How does an antibody grip a small surface where acidic and basic side chains crowd in among a few oily ones? That is the problem posed by this winged helix-turn-helix domain-containing protein from Chloroflexota. The binder is an antibody Fv, numbered sequentially along each chain. All structures and binding effects here are model predictions, not experimental findings.

Target: MARKANKNELQRLDDAIGSQPGHKSGFWARRFGWSREKTNRHLTTLNDEGFLYFEDDRGGLHPFDPDE

Starting binder: VH: QVQLQQSAAELARPGASVKMSCKASGYIFTMFNIHWIKQRPGQGLEWIGYIFAYKDSIEYNQKFRDKTTLTADKSSSTAYMQLSSLTSEDSAVYYCARKALFFNVFAYWGQGTLVTVSA VL: QAVVTQESALTTSPGETVTLTCRSSTGAIDDDDYVNWVQEKPDHLFTGLIGGNFIRMPGVPARFSGSLIGDKAALTITGAQTEDEAIYFCALLIDDVRVFGGGTKLTVL

The two are predicted to dock like this:
């Protein structure tokens, strides 16, 4: 339950950021019904697993590819 | 450990130019903007602009557009700021700063480069 | 143009709770403004404390918290300590310009 649900939530967040870049983490928290703290943990987990993002000056999240 | 190491203090005359550096280490340089911030004695902080090496993009505060030139060297992980046509108003400490991974906060700062413009 | 206003100075004592505020001339500060708070200690030592209005940076003591109060952003130090004596800046993005407040000098006596 917990581990599988977390994997699904992580994948949903990554897919959403990739398809709609430029939204702040608070936007994603509201869209998925998560607290700011939970959203931060998911972003950190994604980053630790190699799914990299950059944050634009407005705080919007975008996929980052270090090879470009 | 994220580190931003800035170049040494500059003493210049009015009308001259100076170029200072900000060498980054401990992270993927192209992943983050490098911001530049001015602090004059007895005054607060002024945002000058940023350079984003990943997209080769630069944003200036319009106030500083004619005063400053931002560049970066990806191979040395170094950002540069040049101040031109110096006046006494340019005497200040200049910082480079990088934001945290998330939440748009200036988490990491260089130690500052003091620029003194005197006749 | 846009001005971000902070108290110029505040005095508190060790163990007391103190709240610093941050106001934008352009309107109420809300959940999407992502106010950040930065601490300047002596010798131009700057560190980020709070981002996204509310989120403490790693290593920042739990006594620091960010909030929105009415139309303003706030930084609260619950149980202030003598090492908290510093200048505190808030900043937010207004019309593509990162605007800093004038800074609050906090004295802890």
């Amino acid at each position: 339950m917990a581990r599988k649900a977390n994997k699904n939530e992580l994948q949903r967040l990554d897919d959403a950021i990739g398809s709609q870049p430029g939204h702040k983490s608070g936007f994603w928290a509201r869209r998925f019904g998560w607290s700011r703290e939970k959203t931060n943990r998911h972003l950190t987990t994604l980053n630790d697993e190699g799914f990299l993002y950059f944050e634009d000056d407005r705080g919007g999240l975008h996929p980052f590819d270090p090879d470009e | 450990q994220v580190q931003l190491q800035q170049s040494a203090a500059e003493l210049a005359r009015p009308g001259a130019s100076v170029k200072m550096s900000c060498k980054a280490s401990g992270y993927i340089f192209t992943m983050f903007n490098i911001h530049w911030i001015k602090q004059r004695p007895g005054q607060g902080l002024e945002w000058i602009g940023y350079i984003f090496a990943y997209k080769d993009s630069i944003e200036y505060n319009q106030k500083f557009r004619d005063k400053t030139t931002l560049t970066a060297d990806k191979s040395s992980s170094t950002a540069y700021m040049q101040l031109s046509s110096l006046t006494s108003e340019d005497s200040a400490v200049y910082y480079c700063a990088r934001k945290a991974l998330f939440f748009n906060v200036f988490a990491y700062w260089g130690q500052g480069t003091l620029v003194t413009v005197s006749a | 143009q846009a001005v971000v206003t902070q108290e110029s100075a505040l005095t508190t004592s060790p163990g007391e709770t103190v709240t610093l505020t941050c106001r934008s001339s352009t309107g109420a500060i809300d959940d999407d403004d992502y106010v950040n708070w930065v601490q300047e200690k002596p010798d131009h030592l700057f560190t980020g404390l709070i981002g996204g209005n509310f989120i403490r940076m790693p290593g920042v003591p739990a006594r620091f918290s960010g909030s929105l109060i009415g139309d303003k952003a706030a930084l609260t130090i619950t149980g202030a300590q003598t090492e908290d004596e510093a200048i505190y800046f808030c900043a937010l993005l207004i019309d593509d310009v990162r605007v800093f407040g004038g800074g609050t000098k906090l004295t802890v006596l």

Each step changes the template, the best design so far. The first template has no reliably modelled binding position.

## Step 1: heavy-chain 31

Is a colleague right to expect poorer binding from heavy-chain Met31→Trp?

Prediction: Yes, it looks weaker. Neither version of this CDR-H1 residue gives a dependable complex, so contacts cannot explain the decline. Met31 stays.

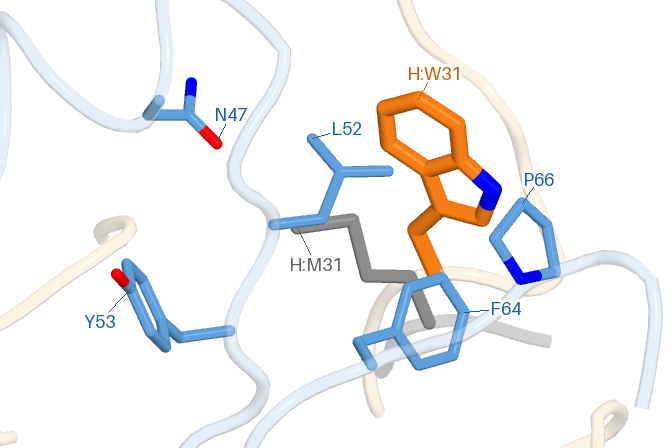
Heavy-chain Met31→Trp near target Leu52 and Phe64, with the old side chain gray, the new one orange and target residues blue. Only one of the repeated predictions is pictured each time, with dashes for its possible hydrogen bonds; the description keeps to bonds found in a majority of the models.

## Step 2: light-chain 93

Would light-chain Leu93→Arg make the binder better?

Prediction: Probably, yes. A defined complex now emerges. In CDR-L3, Arg93 forms a salt bridge with target Asp57, hydrogen-bonds to its backbone and rests against target Arg58. Pairing with the acid, which leucine cannot do, seems to outweigh the nearby like charge. This becomes the template.

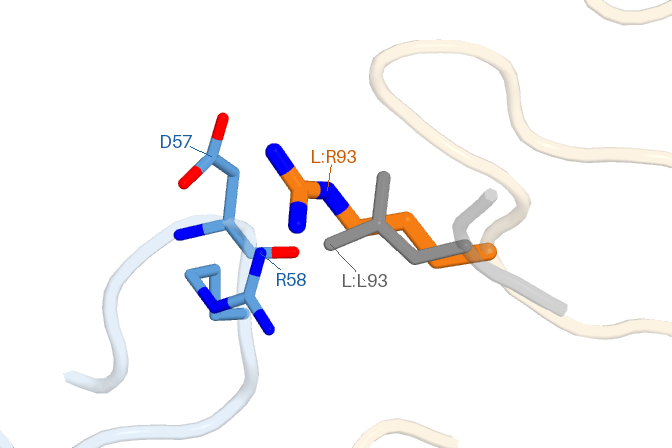
Light-chain Leu93→Arg with target Asp57 and Arg58.

## Step 3: heavy-chain 101

Is heavy-chain Leu101→Gln modelled as a stronger or weaker binder than the template?

Prediction: Neither, about on par. This CDR-H3 residue still lies against target Asn47, and its amide adds hydrogen bonds to Asn47 and the target Tyr53 backbone. Two others disappear, perhaps cancelling the gain: heavy-chain Tyr54 to the target Asp65 backbone, and the heavy-chain Asn104 backbone to target Glu55. Leu101 stays.

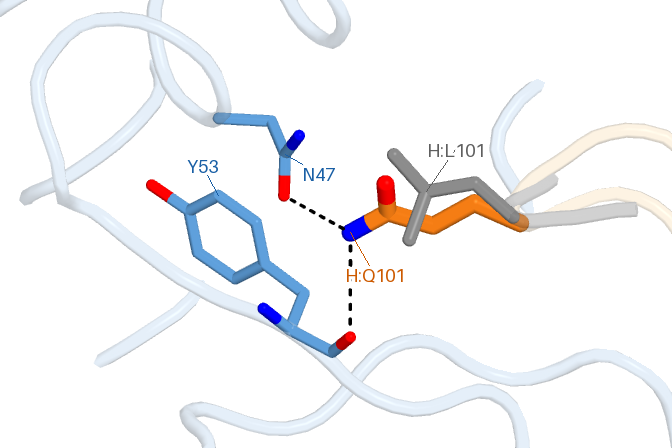
Heavy-chain Leu101→Gln with target Asn47 and Tyr53.

## Step 4: light-chain 34

Should light-chain Tyr34→His be considered a downgrade?

Prediction: Yes, a large one. Tyr34 in CDR-L1 leans on target Lys24 and hydrogen-bonds to Ser25 and the backbone of Ser25 and Gly26. With histidine, no reliable complex forms, possibly because the shorter side chain cannot reach these partners. Tyr34 is kept.

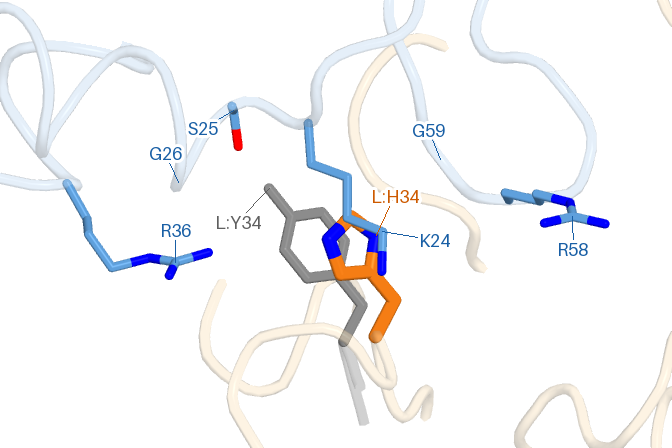
Light-chain Tyr34→His with target Lys24, Ser25 and Gly26.

## Step 5: heavy-chain 50

Is heavy-chain Tyr50→Pro expected to increase affinity?

Prediction: No, a steep decrease is expected. Tyr50 in CDR-H2 sits against target Asp57, while the proline variant cannot be placed with confidence. Proline removes the aromatic ring and may also distort the backbone. The template stands.

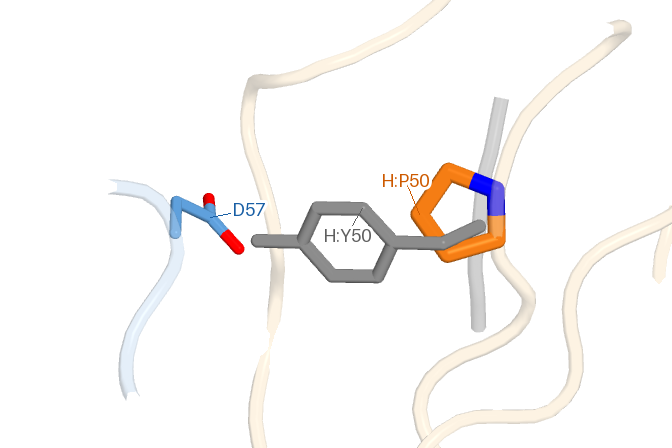
Heavy-chain Tyr50→Pro with target Asp57.

## Step 6: light-chain 54

Suppose a colleague expects light-chain Phe54→Tyr to bind more poorly. Does the model agree?

Prediction: Yes, binding looks weaker. Phe54 in CDR-L2 packs against Arg36 on a target helix. Tyrosine adds only a hydroxyl, yet the binding position becomes uncertain. The contacts do not show why. Phe54 stays.

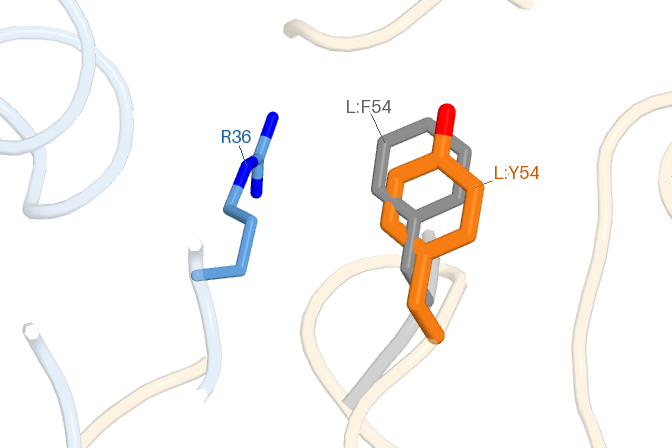
Light-chain Phe54→Tyr with target Arg36.

## Step 7: heavy-chain 52

Would heavy-chain Phe52→Val improve the binder?

Prediction: Probably not; it looks far worse. Phe52 in CDR-H2 meets Phe54 on a target strand. Valine gives no dependable complex, and is plausibly too small to replace that ring-to-ring contact. The change is dropped.

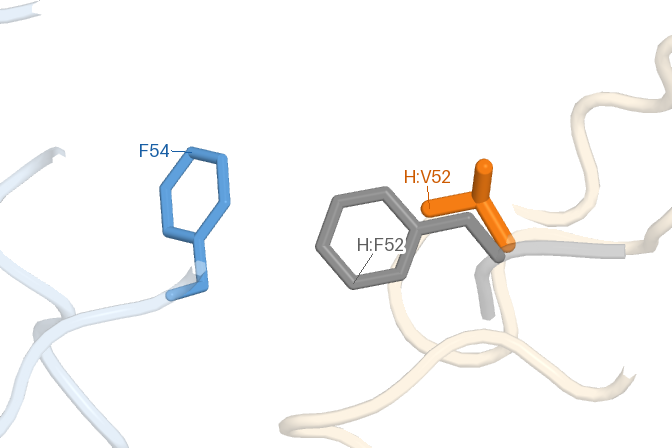
Heavy-chain Phe52→Val, with the variant laid onto the earlier design's pose, beside target Phe54.

## Step 8: heavy-chain 101

Does heavy-chain Leu101→Ile make a stronger or weaker binder in the model?

Prediction: Weaker. Leucine touches target Asn47, whereas its isomer leaves the complex unresolved. Isoleucine branches next to the backbone, unlike leucine or glutamine, which may suit this loop poorly. Leu101 remains.

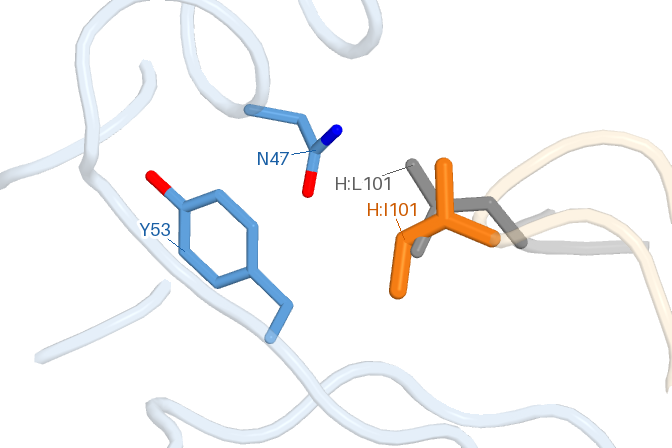
Heavy-chain Leu101→Ile with target Asn47 and Tyr53.

## Step 9: heavy-chain 103

Does heavy-chain Phe103→Tyr count as a downgrade from the template?

Prediction: No, a large upgrade. Phe103 in CDR-H3 packs on target Ser25 and Asn40, with a backbone hydrogen bond to Glu55. Tyr103 only grazes target Asn40 and Thr44, so its own contacts do not explain the gain.

The benefit may come from rearrangement. Heavy-chain Tyr50 gains a hydrogen bond to target Asp57, heavy-chain Leu101 moves from target Asn47 to Glu55, and heavy-chain Phe102 takes over Asn47. Meanwhile, the heavy-chain Asn104 backbone releases target Glu55, and light-chain Asp31 loses its salt bridge with target Arg30. Tyr103 is carried forward.

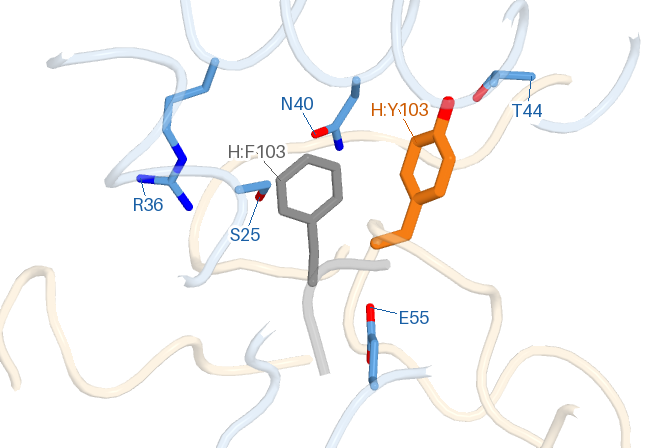
Heavy-chain Phe103→Tyr with target Ser25, Asn40, Thr44 and Glu55.

## Step 10: light-chain 55

Is affinity expected to rise with light-chain Ile55→Arg?

Prediction: No, it should fall sharply. Ile55 in CDR-L2 rests on target Arg36, but arginine meets Asn40 instead, perhaps repelled by the like charge. Target Asp57 also loses a hydrogen bond from heavy-chain Tyr50 and a salt bridge from light-chain Arg98. Ile55 stays.

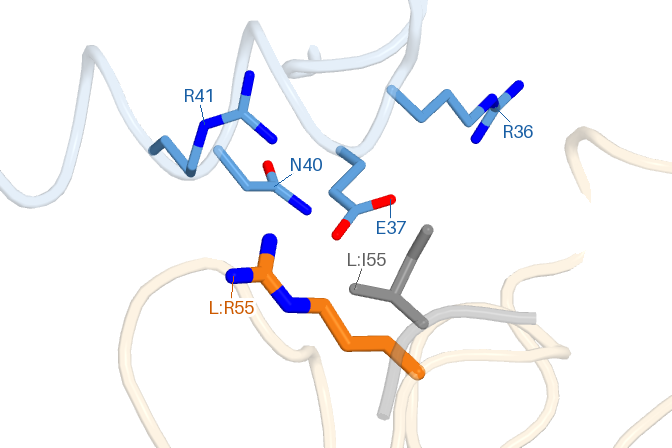
Light-chain Ile55→Arg with target Arg36, Glu37 and Asn40.

## Step 11: heavy-chain 101

Would a colleague be right to predict poorer binding for heavy-chain Leu101→Gly?

Prediction: Yes, much poorer. Leu101 now lies against target Glu55. Glycine removes that side chain and probably loosens CDR-H3, and no settled complex is found. The template is unchanged.

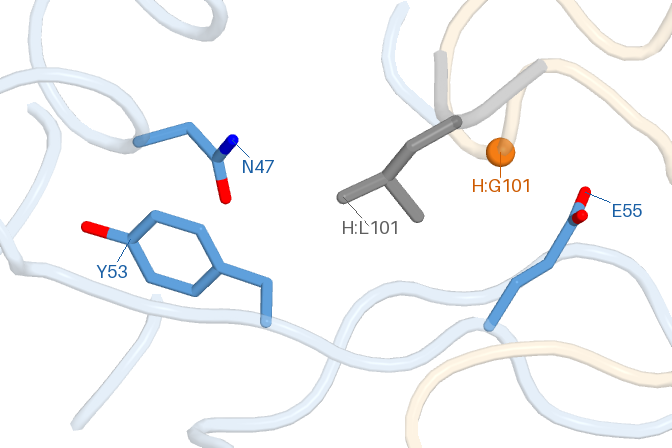
Heavy-chain Leu101→Gly with target Asn47, Tyr53 and Glu55.

## Step 12: heavy-chain 52

Would the binder benefit from heavy-chain Phe52→Ile?

Prediction: Probably not; it looks much worse. As with valine, replacing the ring that meets target Phe54 leaves the binding position uncertain. Hydrophobicity alone seems insufficient here. Phe52 is kept.

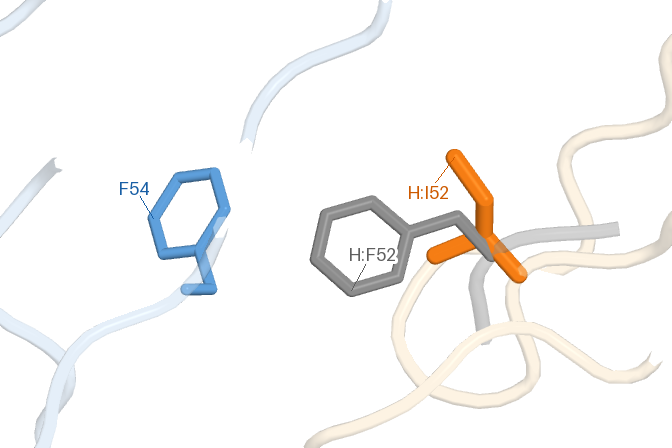
Heavy-chain Phe52→Ile with target Phe54.

## Step 13: heavy-chain 52

Is heavy-chain Phe52→Trp predicted to bind more strongly or more weakly?

Prediction: Neither; it is about level. Tryptophan keeps contact with target Phe54 and extends to Phe64, supporting a preference for aromatic rings. Light-chain Asp96 gains a salt bridge with target Arg58, and light-chain Arg98 packs on target Asp57.

Possibly offsetting this, heavy-chain Ile28 and Tyr54 lose contact with target Phe64 and Phe54 respectively, and heavy-chain Tyr50 loses its hydrogen bond to Asp57. Phe52 stays.

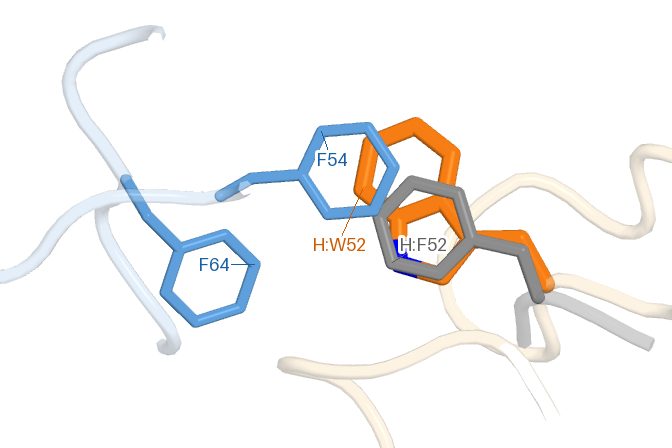
Heavy-chain Phe52→Trp with target Phe54 and Phe64.

## Step 14: light-chain 55

Should we regard light-chain Ile55→Leu as a downgrade?

Prediction: No, an upgrade. Leucine keeps isoleucine's contact with target Arg36 and adds Glu37. Light-chain Asp32 gains a salt bridge with target Arg30, and light-chain Tyr34 also meets Arg36. Still uncharged but differently branched, leucine seems to fit this helix better. It joins the template.

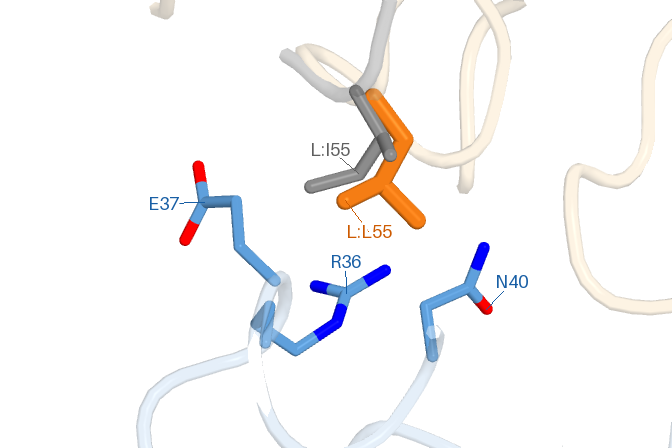
Light-chain Ile55→Leu with target Arg36, Glu37 and Asn40.

## Step 15: heavy-chain 33

Is heavy-chain Asn33→Tyr expected to raise affinity?

Prediction: Yes, an increase is expected. Asn33 in CDR-H1 makes no lasting contact. The longer tyrosine appears to bridge the gap, packing on target Asp56 and Asp57 and hydrogen-bonding to the Asp57 backbone.

Light-chain Asp96 forms a salt bridge with target Arg58, and light-chain Arg98 replaces Arg93 in packing against Asp57. Heavy-chain Met31 loses contact with target Leu52. Tyr33 is carried forward.

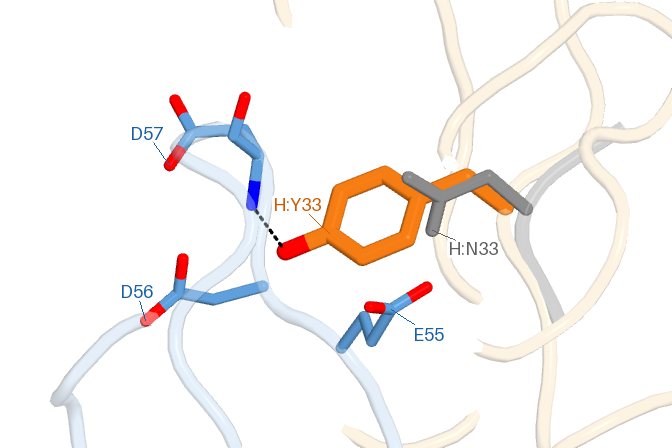
Heavy-chain Asn33→Tyr with target Glu55, Asp56 and Asp57.

## Step 16: heavy-chain 104

A colleague expects heavy-chain Asn104→Arg to weaken binding. Is that so?

Prediction: No, binding looks comparable. Asn104 in CDR-H3 just brushes target Glu55 and Gly59. Arginine forms a salt bridge with Glu55 and packs on Gly59, while light-chain Asp31 gains salt bridges with target Arg30 and Arg36. The cost of stripping water from these charges may cancel their benefit. Asn104 stays.

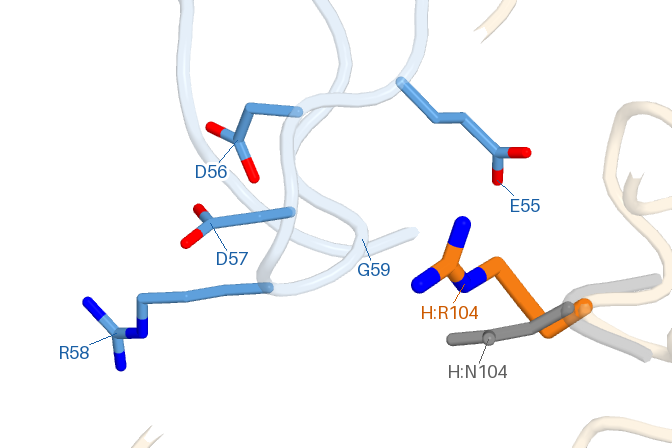
Heavy-chain Asn104→Arg with target Glu55 and Gly59.

## Step 17: heavy-chain 101

Would heavy-chain Leu101→Gln make the current template better?

Prediction: Probably not; it looks unchanged. Glutamine trades leucine's packing on target Glu55 for a hydrogen bond to the target Tyr53 backbone, while heavy-chain Phe102 loses contact with Tyr53. The exchange seems even, and Leu101 remains.

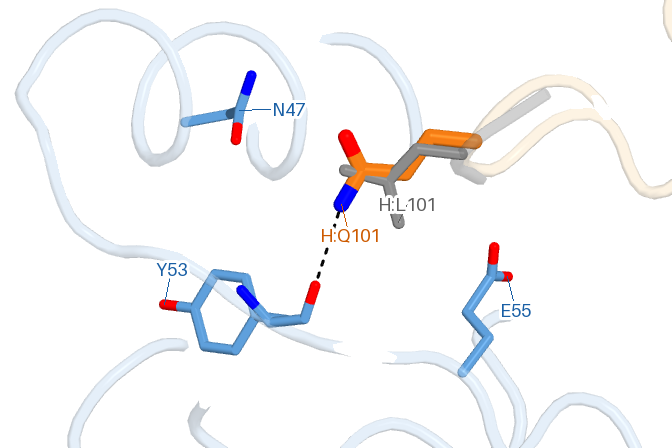
Heavy-chain Leu101→Gln with target Asn47, Tyr53 and Glu55.

## The resulting design

The best design combines light-chain Leu93→Arg + Ile55→Leu with heavy-chain Phe103→Tyr + Asn33→Tyr. It is predicted to bind far better than the start, with a confidently modelled interface.

Final binder: VH: QVQLQQSAAELARPGASVKMSCKASGYIFTMFYIHWIKQRPGQGLEWIGYIFAYKDSIEYNQKFRDKTTLTADKSSSTAYMQLSSLTSEDSAVYYCARKALFYNVFAYWGQGTLVTVSA VL: QAVVTQESALTTSPGETVTLTCRSSTGAIDDDDYVNWVQEKPDHLFTGLIGGNFLRMPGVPARFSGSLIGDKAALTITGAQTEDEAIYFCALRIDDVRVFGGGTKLTVL

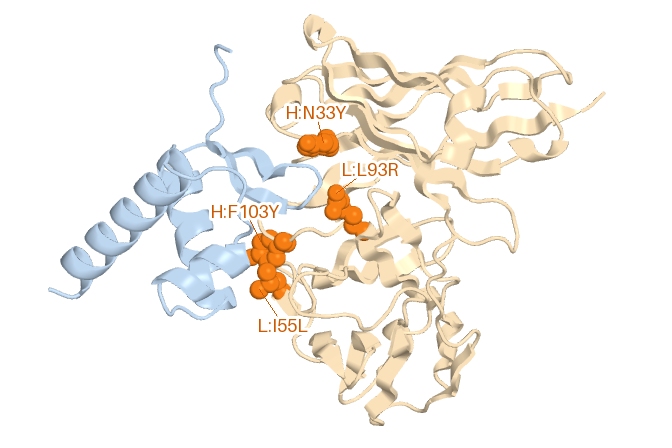
The whole final complex, with the target pale blue, the binder pale orange and side chains that differ from the start as orange spheres.

## What does this target want from a binder?

Around target Asp57, the predictions favor a positive charge at light-chain 93 and tyrosines at heavy-chain 33 and 50, with light-chain Asp96 pairing with target Arg58. Target Phe54 favors an aromatic partner at heavy-chain 52. Heavy-chain Ile28, Met31 and Tyr54 cover target Phe64, and heavy-chain Phe102 packs among target Leu43, Thr44, Asn47, Tyr53 and Leu61, though that position is never varied. Beside it, heavy-chain 103 does better with tyrosine, apparently indirectly, and heavy-chain 101 accepts leucine or glutamine.

Against target Arg36 and Glu37, the predictions favor uncharged packing from light-chain Phe54 and Leu55, with light-chain Tyr34 reaching target Lys24 and Gly26.

They disfavor valine or isoleucine at heavy-chain 52, proline at 50, and glycine or isoleucine at 101, as well as histidine at light-chain 34, tyrosine at 54 and arginine at 55. Tryptophan at heavy-chain 31 also looks worse, though only in the starting design. Extra hydrogen bonds or salt bridges do not by themselves ensure stronger predicted binding.